A protein surface that mixes oily side chains with many arginines poses a double problem. A binder must shield the nonpolar groups from water while accommodating positive charges that are costly to bury. The site considered here, on a sulfatase-modifying factor enzyme-like domain-containing protein, is such a surface, and the binder is a 64-residue miniprotein. All structures are computer models, and all binding effects are predictions drawn from them rather than measurements.

Target sequence: MSILPVWLGLLLTLTAWAAPPDLVKIRAGSYRPFYQVVKRQRAVSYTISAFEVSRYPVTNGDYLEFVQARPQWRRSRTTRLFAEKGYLRHWNSDLQFDPSIRNSPVVNVSWFAARAYCRWRGGRLPSLDEWEYLAQASETRAQGLQQAEFRQKVLAWYGRPTPAKLPPVGSGFRNVYGVCDLYGSAWEWVEDFNTLLGTGESRADSALERELYCASGSVAGLDPEDYASYMRFAFRSSLRANYVVPNLGFRLARSK

Starting binder sequence: MKIKELKKEFVKAVDQAEYLEDLKILKQNKDKYLASSDDKSEEEIKEFEEALDKLIKIKEKREK

Folding the sequences together gives this model.
């Protein structure tokens, strides 16, 4: 008769396994950051190391698994220092949301919450450069913003109001790498959203304020390929790490 | 946010945080959480900063 205490240890390991994220491998490459123009920096191509990125944004269903495993990240338990008052306000309670949004991007999450989720999955947030590199690609080309047709689609996506209910992930735009929903869905957190301005508080930067002010008054003069990058730059510059926004979610990345 | 309320929220943040670096990020930005600048003495601010450093050090030791 073998009675083995090892079985208790095996049961604990089963509860620790989350389903692996659906990751896409991205080869090393280079791109020119738009924010160099705004900061009056020399135009320099950045080399992006190879990395993995989730095909989809993190969904409400994915995020539910996280807050079940990490009670401190439930809506009623999270300190305002890590997520402001609106955290998960579109959910019905700590563990419930309308089932129709299960496969839609999770939103109303802070940078702290998004980072905690990614680390719980064994990953990280994408870097700014990684995200912007991916955003260059169309359905068919890595340098998709050189295509006039794709530039017009990008402008149309940024010209639309965010719908009250985001479509399910994977139902719209897919780029040539197989990465979905970089356009036509929620805005997304990046790891280094606050480093673009050198201070972490962009709204007080007088040089940035002048360019945002001028761009809002002179948007018609911007090159179409720069408009989307400019809008993302301005949006990220307005954020703090504990902010939540009804159309701001995230996705997972991993090195190598 | 008043210093008394901010202290309470930092205690919650220490309990919530799995990662020490998130607490260090909060500390780096502490001034952005403070309400009106006129209602706080330099002594209250210094006491708050010392309490925060102590909480972070206790958390750091527990995670080793």
């Amino acid at each position: 008769m073998s009675i083995l205490p090892v079985w208790l240890g095996l049961l604990l390991t089963l509860t620790a396994w989350a389903a692996p994220p659906d990751l896409v491998k991205i080869r090393a490459g280079s791109y020119r950051p738009f924010y160099q123009v705004v900061k009056r920096q020399r135009a320099v191509s950045y080399t992006i190391s190879a990395f993995e990125v989730s095909r989809y944004p993190v969904t409400n269903g994915d995020y539910l698994e996280f807050v079940q495993a990490r009670p401190q990240w439930r809506r009623s338990r999270t300190t305002r220092l890590f997520a402001e008052k609106g955290y998960l306000r579109h959910w019905n309670s700590d563990l419930q949301f309308d089932p129709s949004i299960r496969n839609s991007p999770v939103v109303n999450v802070s940078w702290f919450a998004a980072r905690a989720y990614c680390r719980w999955r064994g990953g990280r947030l994408p870097s700014l450069d990684e995200w912007e590199y991916l955003a260059q690609a169309s359905e068919t080309r890595a340098q998709g913003l050189q295509q006039a047709e794709f530039r017009q689609k990008v402008l149309a996506w940024y010209g639309r109001p965010t719908p009250a209910k985001l479509p399910p992930v994977g139902s719209g735009f897919r780029n040539v790498y197989g990465v979905c929903d970089l356009y036509g869905s929620a805005w997304e957190w990046v790891e280094d959203f606050n480093t673009l301005l050198g201070t972490g508080e962009s709204r007080a930067d007088s040089a940035l304020e002048r360019e945002l002010y001028c761009a809002s008054g002179s948007v018609a003069g911007l090159d179409p390929e720069d408009y989307a990058s400019y809008m993302r730059f301005a949006f990220r510059s307005s954020l703090r790490a504990n902010y939540v926004v009804p159309n701001l979610g995230f996705r997972l990345a991993r090195s190598k | 946010m008043k210093i008394k309320e901010l202290k309470k929220e930092f205690v919650k943040a220490v309990d919530q945080a799995e990662y020490l670096e998130d607490l260090k990020i909060l500390k780096q930005n502490k001034d952005k959480y403070l309400a009106s600048s006129d209602d706080k003495s330099e002594e209250e601010i210094k006491e708050f900063e010392e309490a925060l450093d102590k909480l972070i050090k206790i958390k750091e030791k527990r995670e080793k």

The binder meets the target with two helices and the loop between them. Each variant is compared with the reference, the best design up to that point, which is initially the starting binder.

## Variant 1: positions 5 and 17

This variant has arginine in place of Glu5 and lysine in place of Ala17. Glu5, in the first helix, grazes target Arg80, and Ala17, in the loop, rests on target Phe82. The predicted verdict is a loss.

The new arginine puts a positive charge near Arg80, the lysine finds no stable partner, and the binder shifts. Charge repulsion and the lost Phe82 contact are both plausible causes, but the pair cannot be separated.

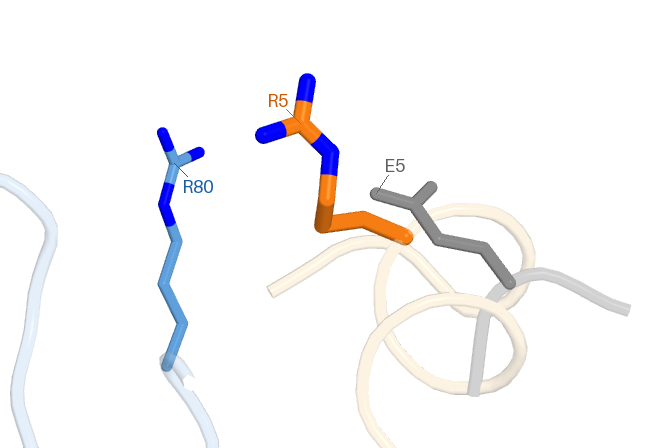
Arginine in place of Glu5 near target Arg80, with the old side chain gray, the new one orange and the target blue. In every panel, a dashed line is a polar contact in that particular model; only those that persist from model to model count as bonds in the text.

## Variant 2: positions 13 and 32

Here the binder has valine in place of Ala13 and arginine in place of Lys32. Ala13, in the first helix, touches target Phe82, while Lys32, in the second, lies against target Arg240. Binding is expected to decrease relative to the reference.

The binder settles differently, with the valine on target Thr79 and the arginine on target Asp192. Binder Glu9 and Gln16 each lose a hydrogen bond. The branched valine may fit poorly where alanine sat, although either replacement could drive the movement.

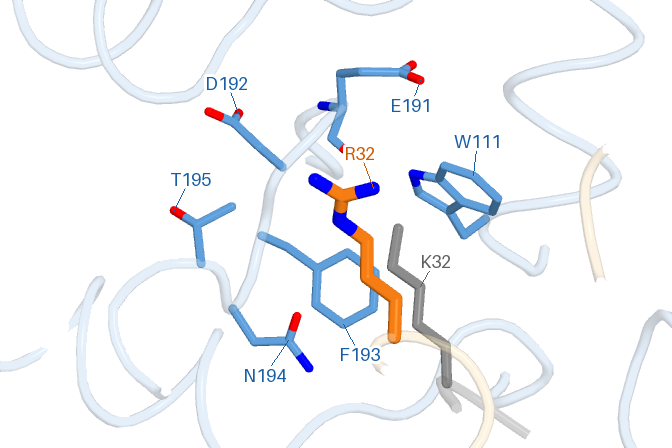
Arginine in place of Lys32 near target Trp111 and Glu191 through Thr195, with the old binder laid onto the new pose.

## Variant 3: position 6

The replacement is glutamate in place of Leu6, a first-helix residue that leans on target Leu81. Under this change, predicted binding is far worse.

No reliable bound arrangement emerges. A carboxylate is probably a poor neighbor for Leu81, since it gives up water without gaining a polar partner.

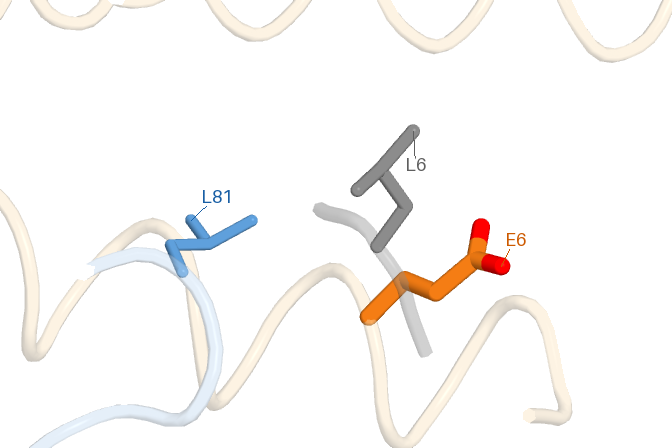
Glutamate in place of Leu6 beside target Leu81.

## Variant 4: position 17

Glycine in place of Ala17 removes the methyl group that touches target Phe82. The variant is predicted to be strongly affinity-lowering.

The glycine only brushes target Gln72, and the binder shifts, drawing its Ala13 off Phe82 as well. The methyl group may help seat the loop, and the flexibility of glycine may add to the cost.

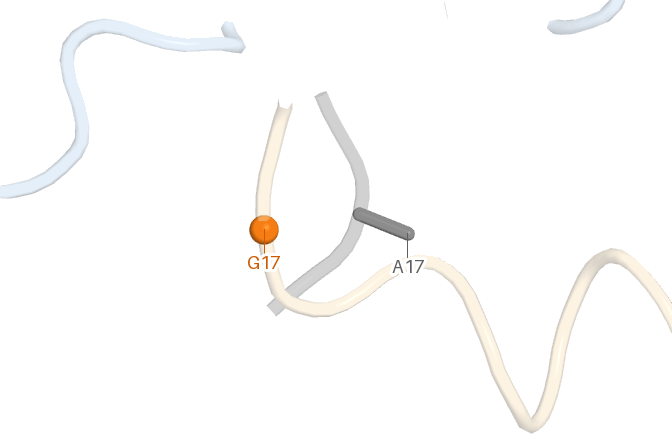
Glycine in place of Ala17, with the old binder laid onto the new pose and no target residue close enough to draw.

## Variant 5: positions 13 and 22

This variant has serine in place of both Ala13 and Asp22. Both original residues touch target Phe82, and Asp22, in the second helix, also meets Phe112 and forms a salt bridge with Arg115. Once the replacements are made, the binder is expected to grip far more loosely than the reference.

The model cannot place it with confidence. Serine cannot supply the charge for the salt bridge, and at position 13 it brings a hydroxyl to a nonpolar contact. Either could be responsible.

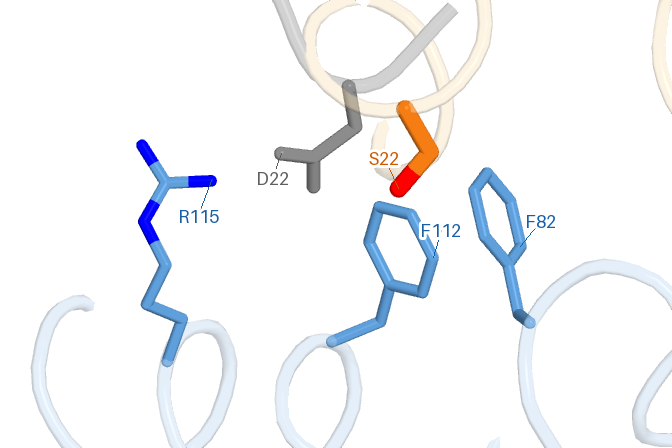
Serine in place of Asp22 near target Phe82, Phe112 and Arg115, with the variant laid onto the earlier design's pose.

## Variant 6: position 25

The replacement is lysine in place of Ile25, which sits in the second helix against target Trp111 and Phe112. Grafting it onto the reference greatly loosens the predicted grip.

The lysine still touches both rings, so lost contacts do not explain the result. A flexible, charged chain probably covers them less favorably than isoleucine does, particularly with target Arg115 nearby.

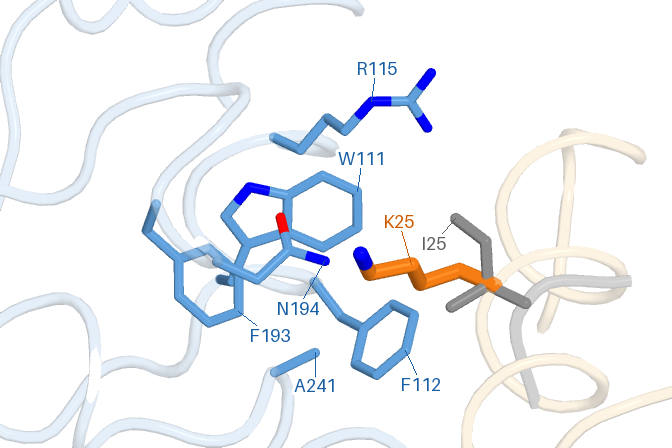
Lysine in place of Ile25 among target residues including Trp111, Phe112 and Arg115.

## Variant 7: positions 13 and 16

Here the binder has leucine in place of Ala13 and tryptophan in place of Gln16. Ala13 touches target Phe82. Gln16, late in the first helix, hydrogen-bonds to the backbone of target Gln72 and Thr79 and lies against Gln72, Thr78 and Phe82. The computed verdict is a large loss.

No dependable pose is found. Two enlarged side chains a helical turn apart may overcrowd the surface around Phe82, though their separate effects are unknown.

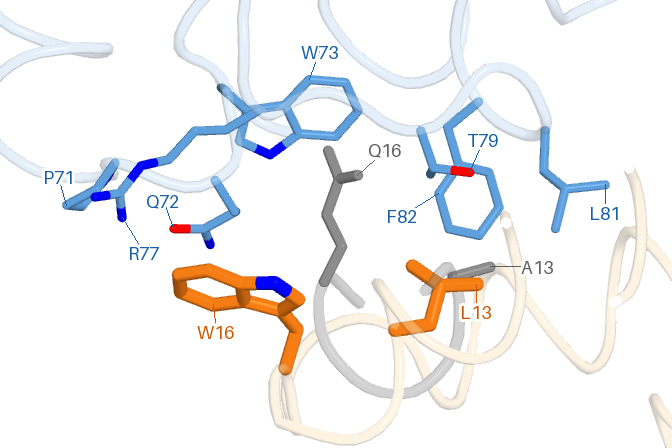
Tryptophan in place of Gln16 and leucine in place of Ala13, near target residues including Gln72, Thr79 and Phe82.

## Variant 8: position 22

Glutamine in place of Asp22 changes the residue that touches target Phe82 and Phe112 and pairs with Arg115. Binding is expected to fall sharply relative to the reference.

The binder has no well-defined position on the target. Glutamine is neutral and one carbon longer, so charge, fit or both may matter. Together with the serine variant, this suggests that polarity alone is insufficient here.

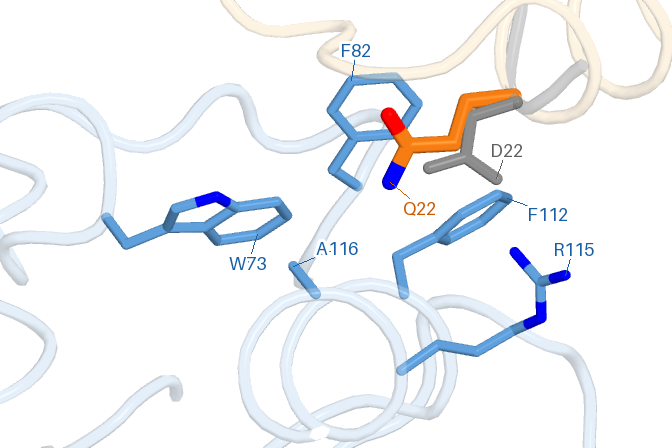
Glutamine in place of Asp22 among target residues including Phe82, Phe112 and Arg115.

## Variant 9: position 35

The replacement is glutamate in place of Ala35, a loop residue beyond the second helix with no persistent target contact. With it, predicted binding is better, and this variant becomes the reference.

The glutamate has no lasting partner either, although binder Tyr33 now reaches target Asn242. Extra negative charge may suit an arginine-rich site, but direct contacts at position 35 do not explain the gain.

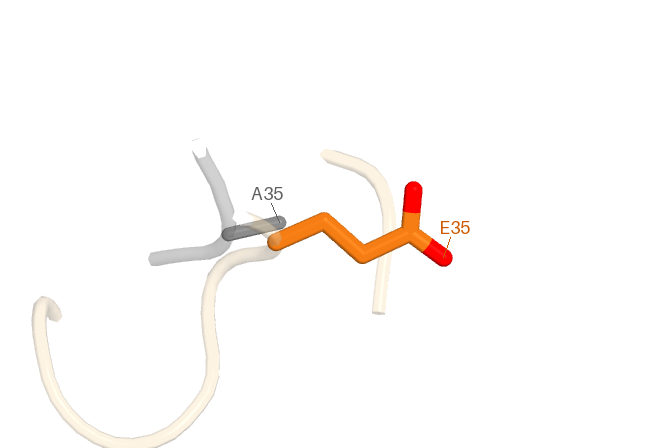
Glutamate in place of Ala35, with no target residue close enough to draw.

## Variant 10: positions 6 and 9

This variant has methionine in place of Leu6 and aspartate in place of Glu9. Both original residues touch target Leu81, and Glu9 also hydrogen-bonds to Thr79 and the backbone of Arg80. The pair is predicted to be strongly affinity-lowering.

The aspartate keeps only the Leu81 contact, the methionine has no consistent partner, and binder Glu5 loses the salt bridge it makes with Arg80 in the reference. Aspartate may be too short to sustain the hydrogen bonds, but it is not tested alone.

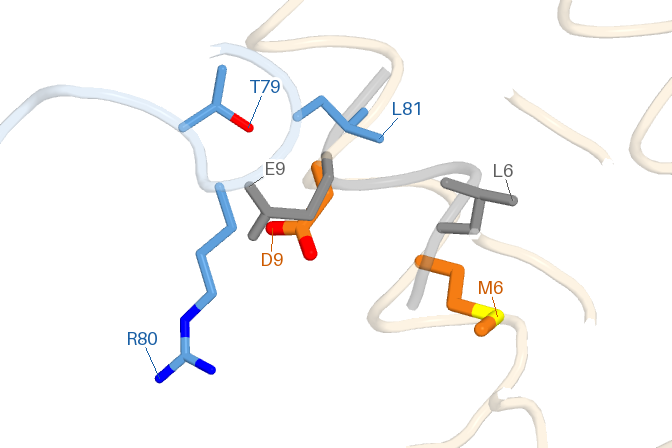
Aspartate in place of Glu9 and methionine in place of Leu6, beside target Thr79, Arg80 and Leu81.

## Variant 11: position 32

Histidine in place of Lys32 alters a residue that rests on target Arg240, with the two positive charges close together. The binder is now expected to grip more tightly, and the histidine joins Glu35 in the reference.

His32 keeps the contact and adds a backbone hydrogen bond with Arg240. Being mostly neutral, it probably relieves repulsion, which the arginine tried earlier could not do. Elsewhere, binder Glu21 gains salt bridges with target Arg115 and Arg119, while binder Glu18 and Tyr19 give up some contacts.

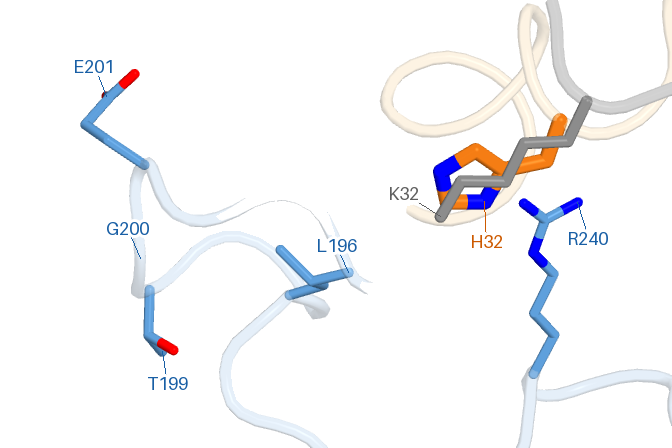
Histidine in place of Lys32 near target Arg240, Leu196 and Thr199 through Glu201.

## Variant 12: positions 6 and 26

Here the binder has methionine in place of Leu6 and isoleucine in place of Leu26. Leu6 touches target Leu81, and Leu26, in the second helix, spans Leu81, Phe82 and Phe112. Grafting both onto the reference improves the predicted grip, and both are carried forward.

The new residues keep the same partners, and binder Glu9 gains a salt bridge with target Arg80. A subtle improvement in packing is plausible, but neither replacement can take sole credit. Since methionine is acceptable here, aspartate becomes the likelier cause of the loss in variant 10.

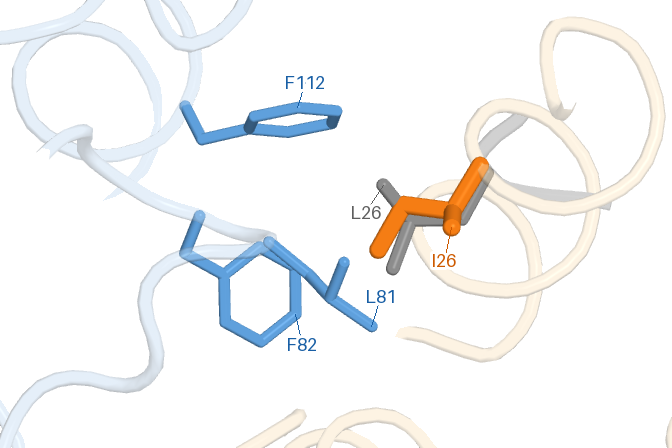
Isoleucine in place of Leu26 against target Leu81, Phe82 and Phe112.

## Variant 13: position 16

The replacement is glutamate in place of Gln16, which hydrogen-bonds to the backbone of target Gln72 and Thr79 and touches Gln72, Thr78 and Phe82. The predicted verdict is neutral, and the reference keeps glutamine.

Glutamate retains only the contact with Gln72, so the contacts alone would suggest a loss. Attraction to the positive surface may compensate, or those hydrogen bonds may contribute little.

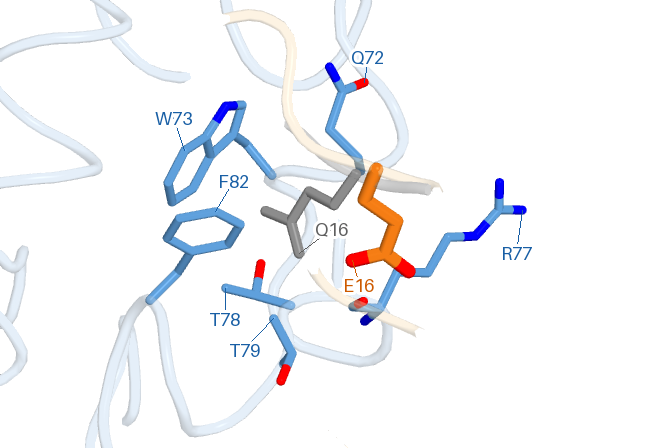
Glutamate in place of Gln16 near target residues including Gln72, Arg77, Thr79 and Phe82.

## Variant 14: positions 26 and 28

This variant has tyrosine in place of Ile26 and leucine in place of Gln28, both in the second helix. Ile26 touches target Leu81, Phe82 and Phe112, whereas Gln28 has no regular partner. Binding is expected to drop far below that of the reference.

No convincing complex is obtained. Tyrosine may be too large for a space that accepts leucine and isoleucine, although an effect from position 28 cannot be excluded.

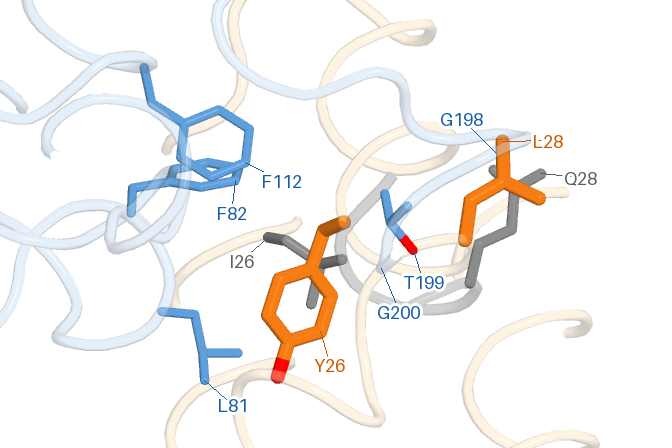
Tyrosine in place of Ile26 and leucine in place of Gln28, near target Leu81, Phe82, Phe112 and Gly198 through Gly200.

## Variant 15: position 13

Arginine in place of Ala13 changes the small side chain facing target Phe82. Under this replacement, predicted binding is far worse, and the reference stands.

The model finds no secure placement. Arginine probably brings too much bulk and charge to a close nonpolar contact. Valine, serine and leucine also appear here only in weaker variants, but arginine alone is tested in isolation.

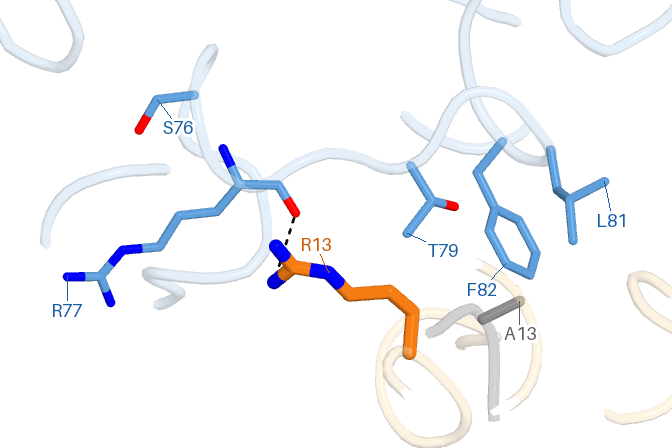
Arginine in place of Ala13 near target Ser76, Arg77, Thr79, Leu81 and Phe82.

## The final design

The best design overall is variant 12, which carries Met6, Ile26, His32 and Glu35. It is predicted to bind far better than the starting binder, and its interface is modelled with confidence.

Final binder sequence: MKIKEMKKEFVKAVDQAEYLEDLKIIKQNKDHYLESSDDKSEEEIKEFEEALDKLIKIKEKREK

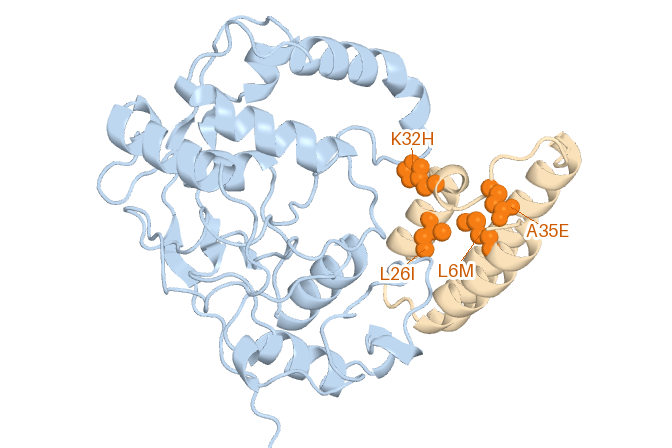
The final complex, with the target pale blue, the binder pale orange and the side chains that differ from the start as orange spheres.

## What this target wants from a binder

The predictions favor close nonpolar cover for target Leu81, Phe82, Trp111 and Phe112. On the binder, this means methionine or leucine at position 6, isoleucine at 25, isoleucine or leucine at 26, and alanine at 13 and 17.

Around that core they favor acidic side chains of suitable length, notably Asp22 against target Arg115 and, less certainly, Glu9 against Thr79 and Arg80. Binder Glu5, Glu18, Glu21 and Asp31 also pair with target arginines in the final model. Histidine is preferred at position 32, facing target Arg240, and glutamate at 35, while position 16 accepts glutamine or glutamate.

The predictions disfavor charge at binder positions 6, 13 and 25, glycine at 17, and loss of the aspartate at 22. On the weaker evidence of paired replacements, they also argue against large aromatic rings at 16 and 26 and positive charge beside target Arg80.